Interviewer: The target is coenzyme PQQ synthesis protein D (PqqD) from Paenibacillus: MASYIHKEKFEVLELDGESVILNADAFMVTTLNEVGSFCWSLLHEPCTIRQMIQTVQTHYAVEDESIEQDIEQFVTHLMDCGLIRHAS

The starting nanobody is: QVQLQESGGGLVQAGGSLRLSCAKSGRTPVPLNMGWFRQAPGKEREFVAAITPNSFITNYADSVKGRFTILRDKGMNTAYLQMNSLEPEDTAVYYCAAGLPLSPREEAWDFWGQGTQVTVSS

Co-folded model of the target and the binder:
Amino acid sequence: MASYIHKEKFEVLELDGESVILNADAFMVTTLNEVGSFCWSLLHEPCTIRQMIQTVQTHYAVEDESIEQDIEQFVTHLMDCGLIRHAS
Amino acid sequence: QVQLQESGGGLVQAGGSLRLSCAKSGRTPVPLNMGWFRQAPGKEREFVAAITPNSFITNYADSVKGRFTILRDKGMNTAYLQMNSLEPEDTAVYYCAAGLPLSPREEAWDFWGQGTQVTVSS
């Protein structure tokens, strides 16, 4: 299974459970809502999509299949933004 | 076929606010990201902001963060760009875009609106 991790140490501002990530080299600012910020925090260490889904489901007491799709898309989009990488 | 229709552009004084809307119609197999680009005369089209269908992630160009906010309604068919503290340098044609990758590169976006003019006067 593929695992993912923060691509590098980004400057991050946290406020009210949300995160603002500065990607200065790309001249971009990414904002994550509360759920996104929680998922982002899991990526300080290598994490698979399955592990992230299970952690989110336990933390929020949710069993909805739509959360699985949201997390898969979240990881894909963070890869697209250059914010995470595959952990070998 | 996906179609995008922008509205809300116009003339505004420096320091003022405008809210752009983009309505998306047409079916897609998966929900699309929506975003805004802008093009000033003589310049290349540049990224402004983008948002995922579930609003988990929003991206902003550095130049607009803190002044502009991208939002998406719960139906996922309309995106908004709230523009505050407008400066003359924000004058441009603003284009709505939709696509699968969440990217600041215009080549990644498959569908485009016709654009709406925003003019900020001093």

Where do they meet?

Designer: The nanobody's CDR2 and adjoining framework run along target residues F27 to N33, while its CDRs also meet a helical surface bearing D70, F74, H77 and C81. Numbering is sequential, not an antibody scheme. All structures and binding changes here are computational predictions, not measurements.

Interviewer: What does N54K/P101I do to the nanobody?

Designer: It is expected to enhance affinity and becomes the baseline. K54 replaces a hydrogen bond to target D70 with a salt bridge, and I101 rests against target D80, which proline only grazes. Either mutation could be responsible.

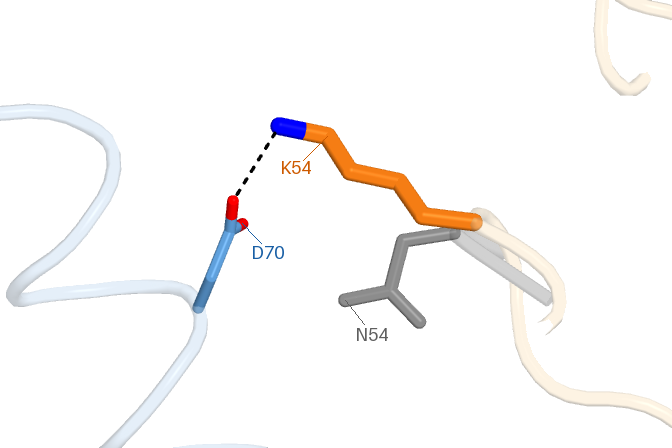
N54K beside target D70, with the old side chain gray, the new one orange and the target blue. These views use one predicted model apiece and draw its polar contacts as dashes; a bond that most other predictions lack is treated as absent in the text.

Interviewer: And N33T/I57E?

Designer: Predicted affinity is far lower, with no reliable placement of the mutant. Binder N33 only brushes target H77, but I57 nestles among target L32, F74, H77 and L78, where burying a charge is probably costly.

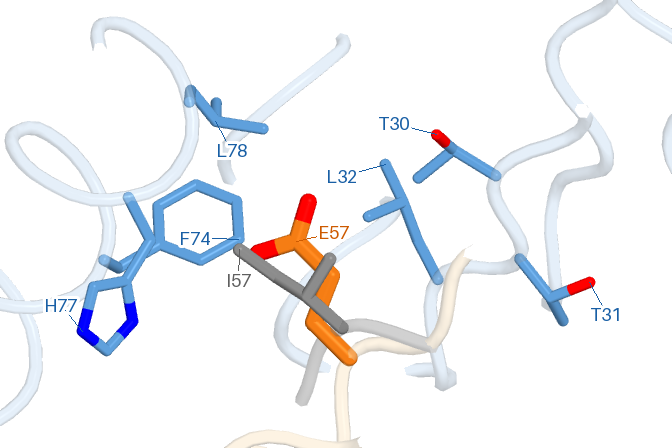
I57E overlaid on the baseline pose, near target L32, F74, H77 and L78.

Interviewer: What about N59L?

Designer: It underperforms badly in silico. N59 lies against target M28 and hydrogen-bonds to target T30. Leucine's side chain cannot make that bond, which may explain the mutant's uncertain pose.

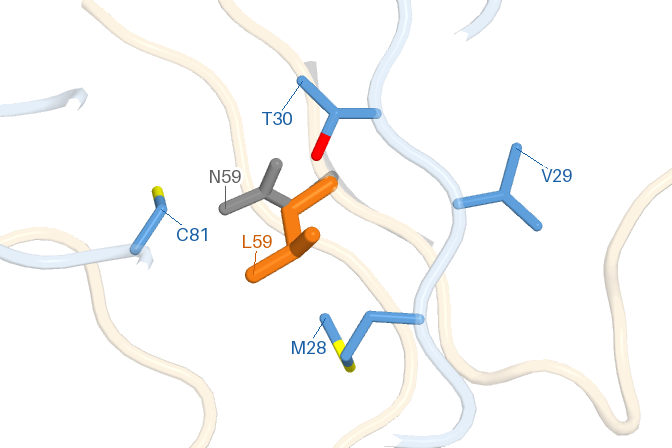
N59L overlaid on the baseline pose, near target M28 and T30.

Interviewer: How does F56Y fare?

Designer: The predicted effect is strongly negative, and no convincing pose emerges. F56 sits against target V35, D70 and F74, perhaps leaving no room for an added hydroxyl.

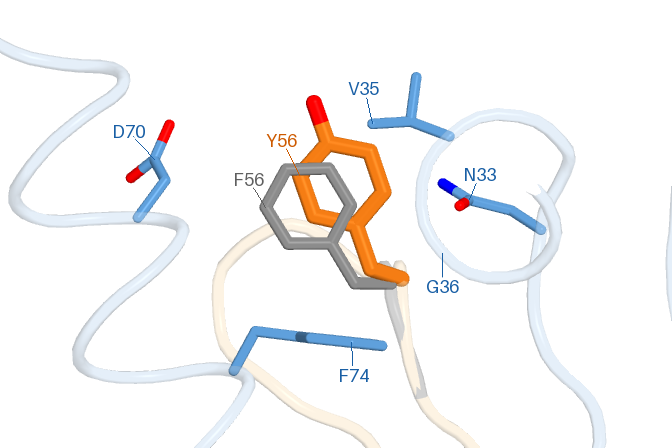
F56Y overlaid on the baseline pose, near target V35, D70 and F74.

Interviewer: And I57V/L102R?

Designer: It is expected to hurt greatly, leaving the binding geometry unresolved. Valine shortens the side chain in the target's hydrophobic patch, while arginine brings charge where L102 meets target H77 and C81. Either could be at fault.

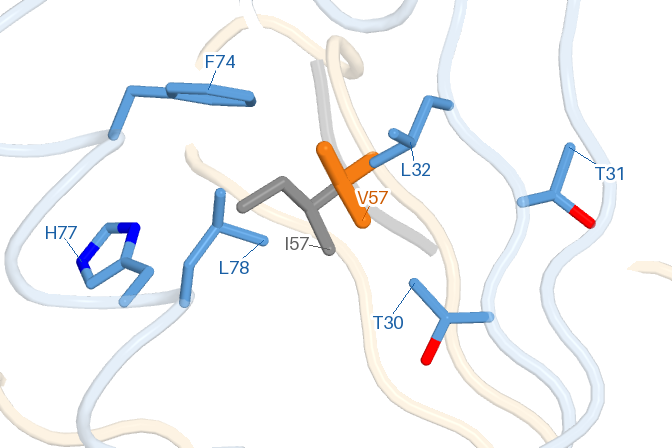
I57V overlaid on the baseline pose, near target L32, F74 and L78.

Interviewer: What happens with T52S/K54N?

Designer: Predicted affinity is much lower. Serine loses most of T52's contact with target H77, and the salt bridge to target D70 reverts to a hydrogen bond. Binder N33 gains a hydrogen bond to H77, apparently insufficient compensation.

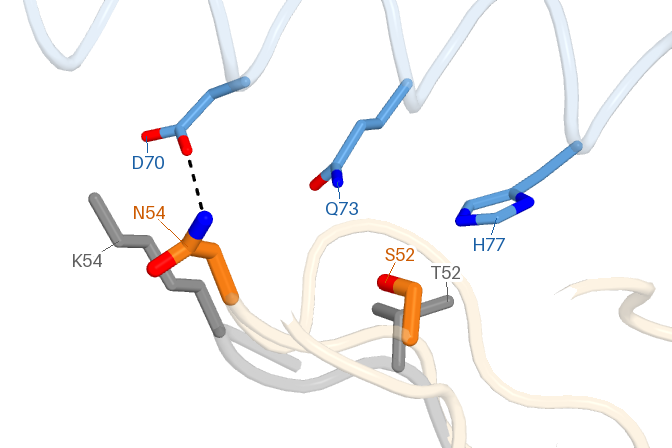
T52S/K54N with target D70, Q73 and H77.

Interviewer: And I57T/I101T?

Designer: This mutant underperforms by a wide margin in silico. T57 keeps target L32 but loses F74, H77 and L78. That loss plausibly outweighs new hydrogen bonds from T101 to target D80 and binder N33 to target H77.

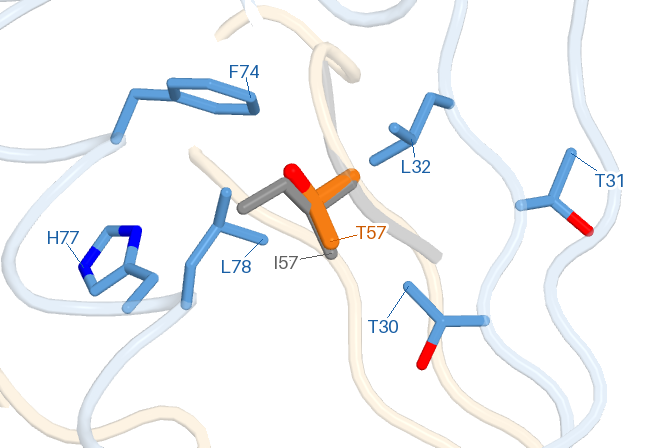
I57T with target L32, F74, H77 and L78.

Interviewer: What does S55H do?

Designer: It is expected to reduce affinity sharply, and its pose is uncertain. S55 hydrogen-bonds to target N33 through backbone, so the contacts do not readily explain this.

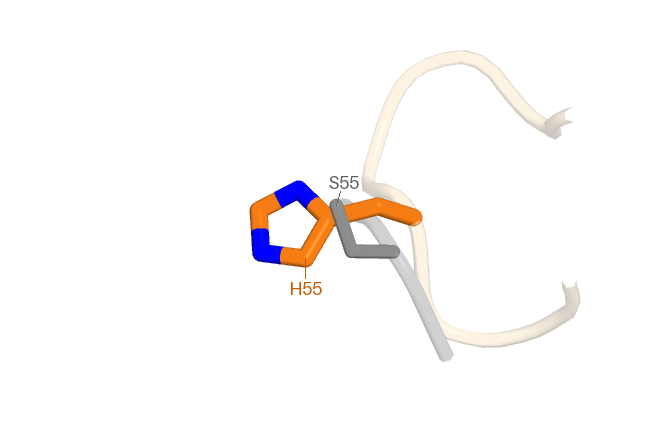
S55H, with no target residue close enough to draw.

Interviewer: How about I57N/L102Y?

Designer: The predicted effect is heavily negative, with no dependable pose. Asparagine puts a polar amide by target L32, F74 and L78, and tyrosine may crowd target H77 and C81. Their effects cannot be separated.

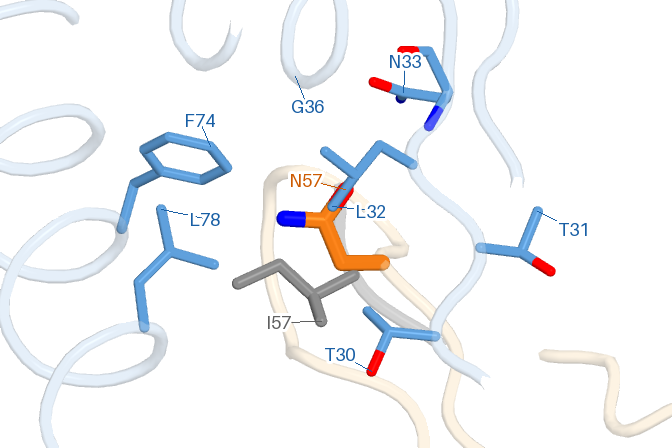
I57N overlaid on the baseline pose, near target L32, F74 and L78.

Interviewer: And F56M?

Designer: It outperforms the baseline in silico and is carried forward. M56 keeps the backbone hydrogen bond to target N33 and the contacts with V35 and F74, while leaning on target N33 instead of D70. A flexible hydrophobic chain may fit here better than either aromatic ring.

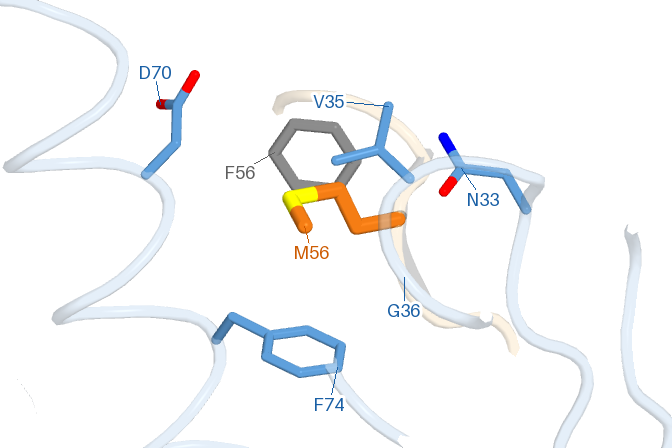
F56M with target N33, V35, D70 and F74.

Interviewer: What about L102I/P104R?

Designer: Predicted affinity is far lower, and the mutant cannot be placed with confidence. Isoleucine alters the branching beside target H77 and C81, while arginine replaces a compact proline touching target M28. Either might spoil the fit.

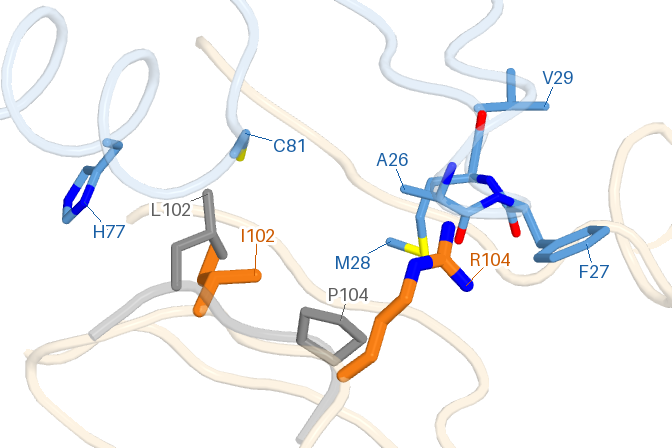
L102I/P104R overlaid on the baseline pose, near target M28, H77 and C81.

Interviewer: And N33D/I101L?

Designer: It is expected to hurt. D33 keeps the hydrogen bond to target H77 and adds packing, but L101 scarcely reaches target D80. The looser contact or the added charge could be the cost.

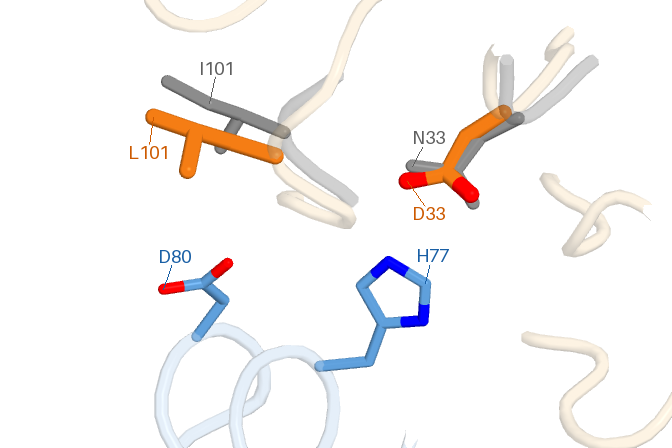
N33D/I101L with target H77 and D80.

Interviewer: How does L100F/L102H compare?

Designer: It underperforms severely in silico, though the contacts reveal little. Position 100 still only skims target H77, H102 retains target H77 and C81, and N59 gains packing against target T30. Histidine may simply be too polar here.

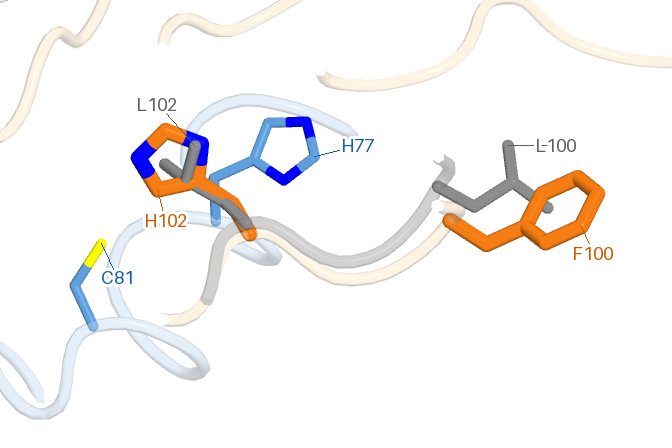
L100F/L102H with target H77 and C81.

Interviewer: And P29S/T58R?

Designer: Predicted affinity is higher, and both mutations join the baseline. Binder position 29 makes no lasting target contact either way, and R58 keeps the backbone hydrogen bond to target T31. The contacts leave the gain unexplained.

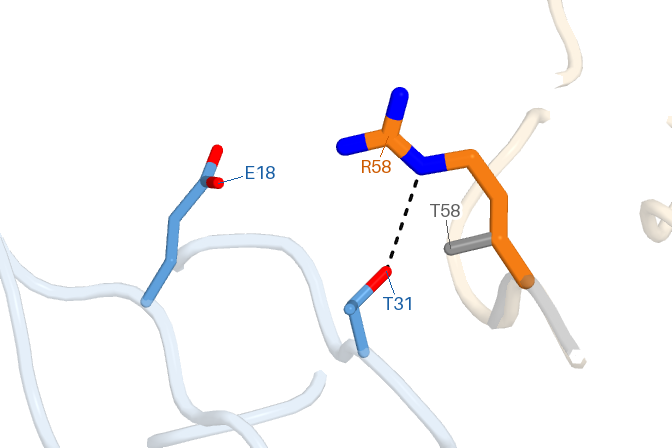
T58R with target E18 and T31.

Interviewer: What about S55Q/L102G?

Designer: The predicted effect is negative. Glycine gives up target C81 and most contact with H77, while binder N33 loses its bond to H77 and F47 leaves target M28. New hydrogen bonds join binder Q55, P31 and N59 to target N33, Q73 and H77, respectively, and binder V30 meets target Q69, but these apparently fall short.

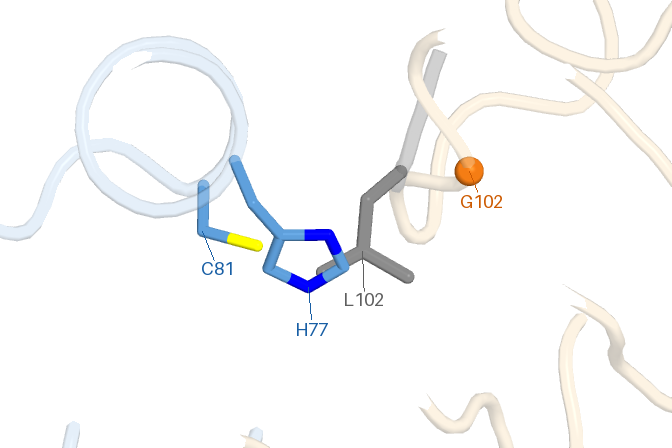
L102G with target H77 and C81.

Interviewer: And L102S?

Designer: It is expected to reduce affinity greatly. Serine touches target H77 but not C81, I101 loses target D80, and binder N59 replaces N33 as H77's hydrogen-bond partner. This lone mutation suggests that leucine also holds neighboring contacts in place.

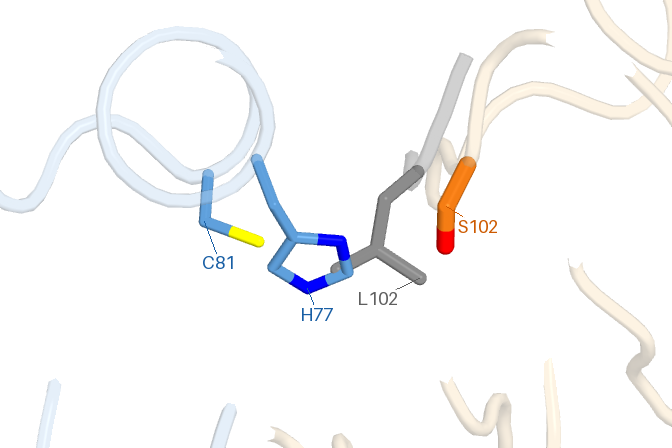
L102S with target H77 and C81.

Interviewer: Which design comes out ahead?

Designer: P29S/N54K/F56M/T58R/P101I far outperforms the start in silico, with a confidently predicted interface: QVQLQESGGGLVQAGGSLRLSCAKSGRTSVPLNMGWFRQAPGKEREFVAAITPKSMIRNYADSVKGRFTILRDKGMNTAYLQMNSLEPEDTAVYYCAAGLILSPREEAWDFWGQGTQVTVSS

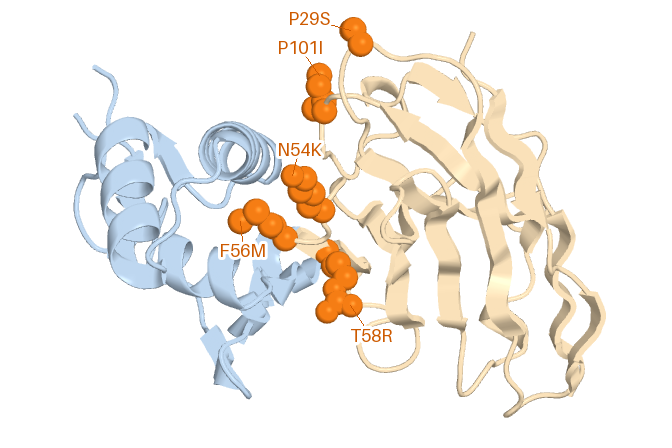
The final complex, with the target pale blue, the binder pale orange and the mutated side chains as orange spheres.

Interviewer: What does this target want from a binder?

Designer: The predictions favor backbone pairing from binder positions 56, 58, 60 and 62 to target N33, T31, V29 and F27, with N59 hydrogen-bonding to target T30. Around that, they favor closely fitted hydrophobic side chains: methionine at 56 against target V35 and F74, isoleucine at 57 against L32, F74 and L78, and leucine at 102 against H77 and C81.

Lysine at 54 facing target D70, isoleucine at 101 against D80 and arginine at 58 also appear favorable, though none is tested alone. The predictions argue against histidine at 55, tyrosine at 56, leucine at 59 and serine at 102. Every mutant replacing I57 or L102 underperforms in silico, even with conservative swaps, although most carry a second mutation.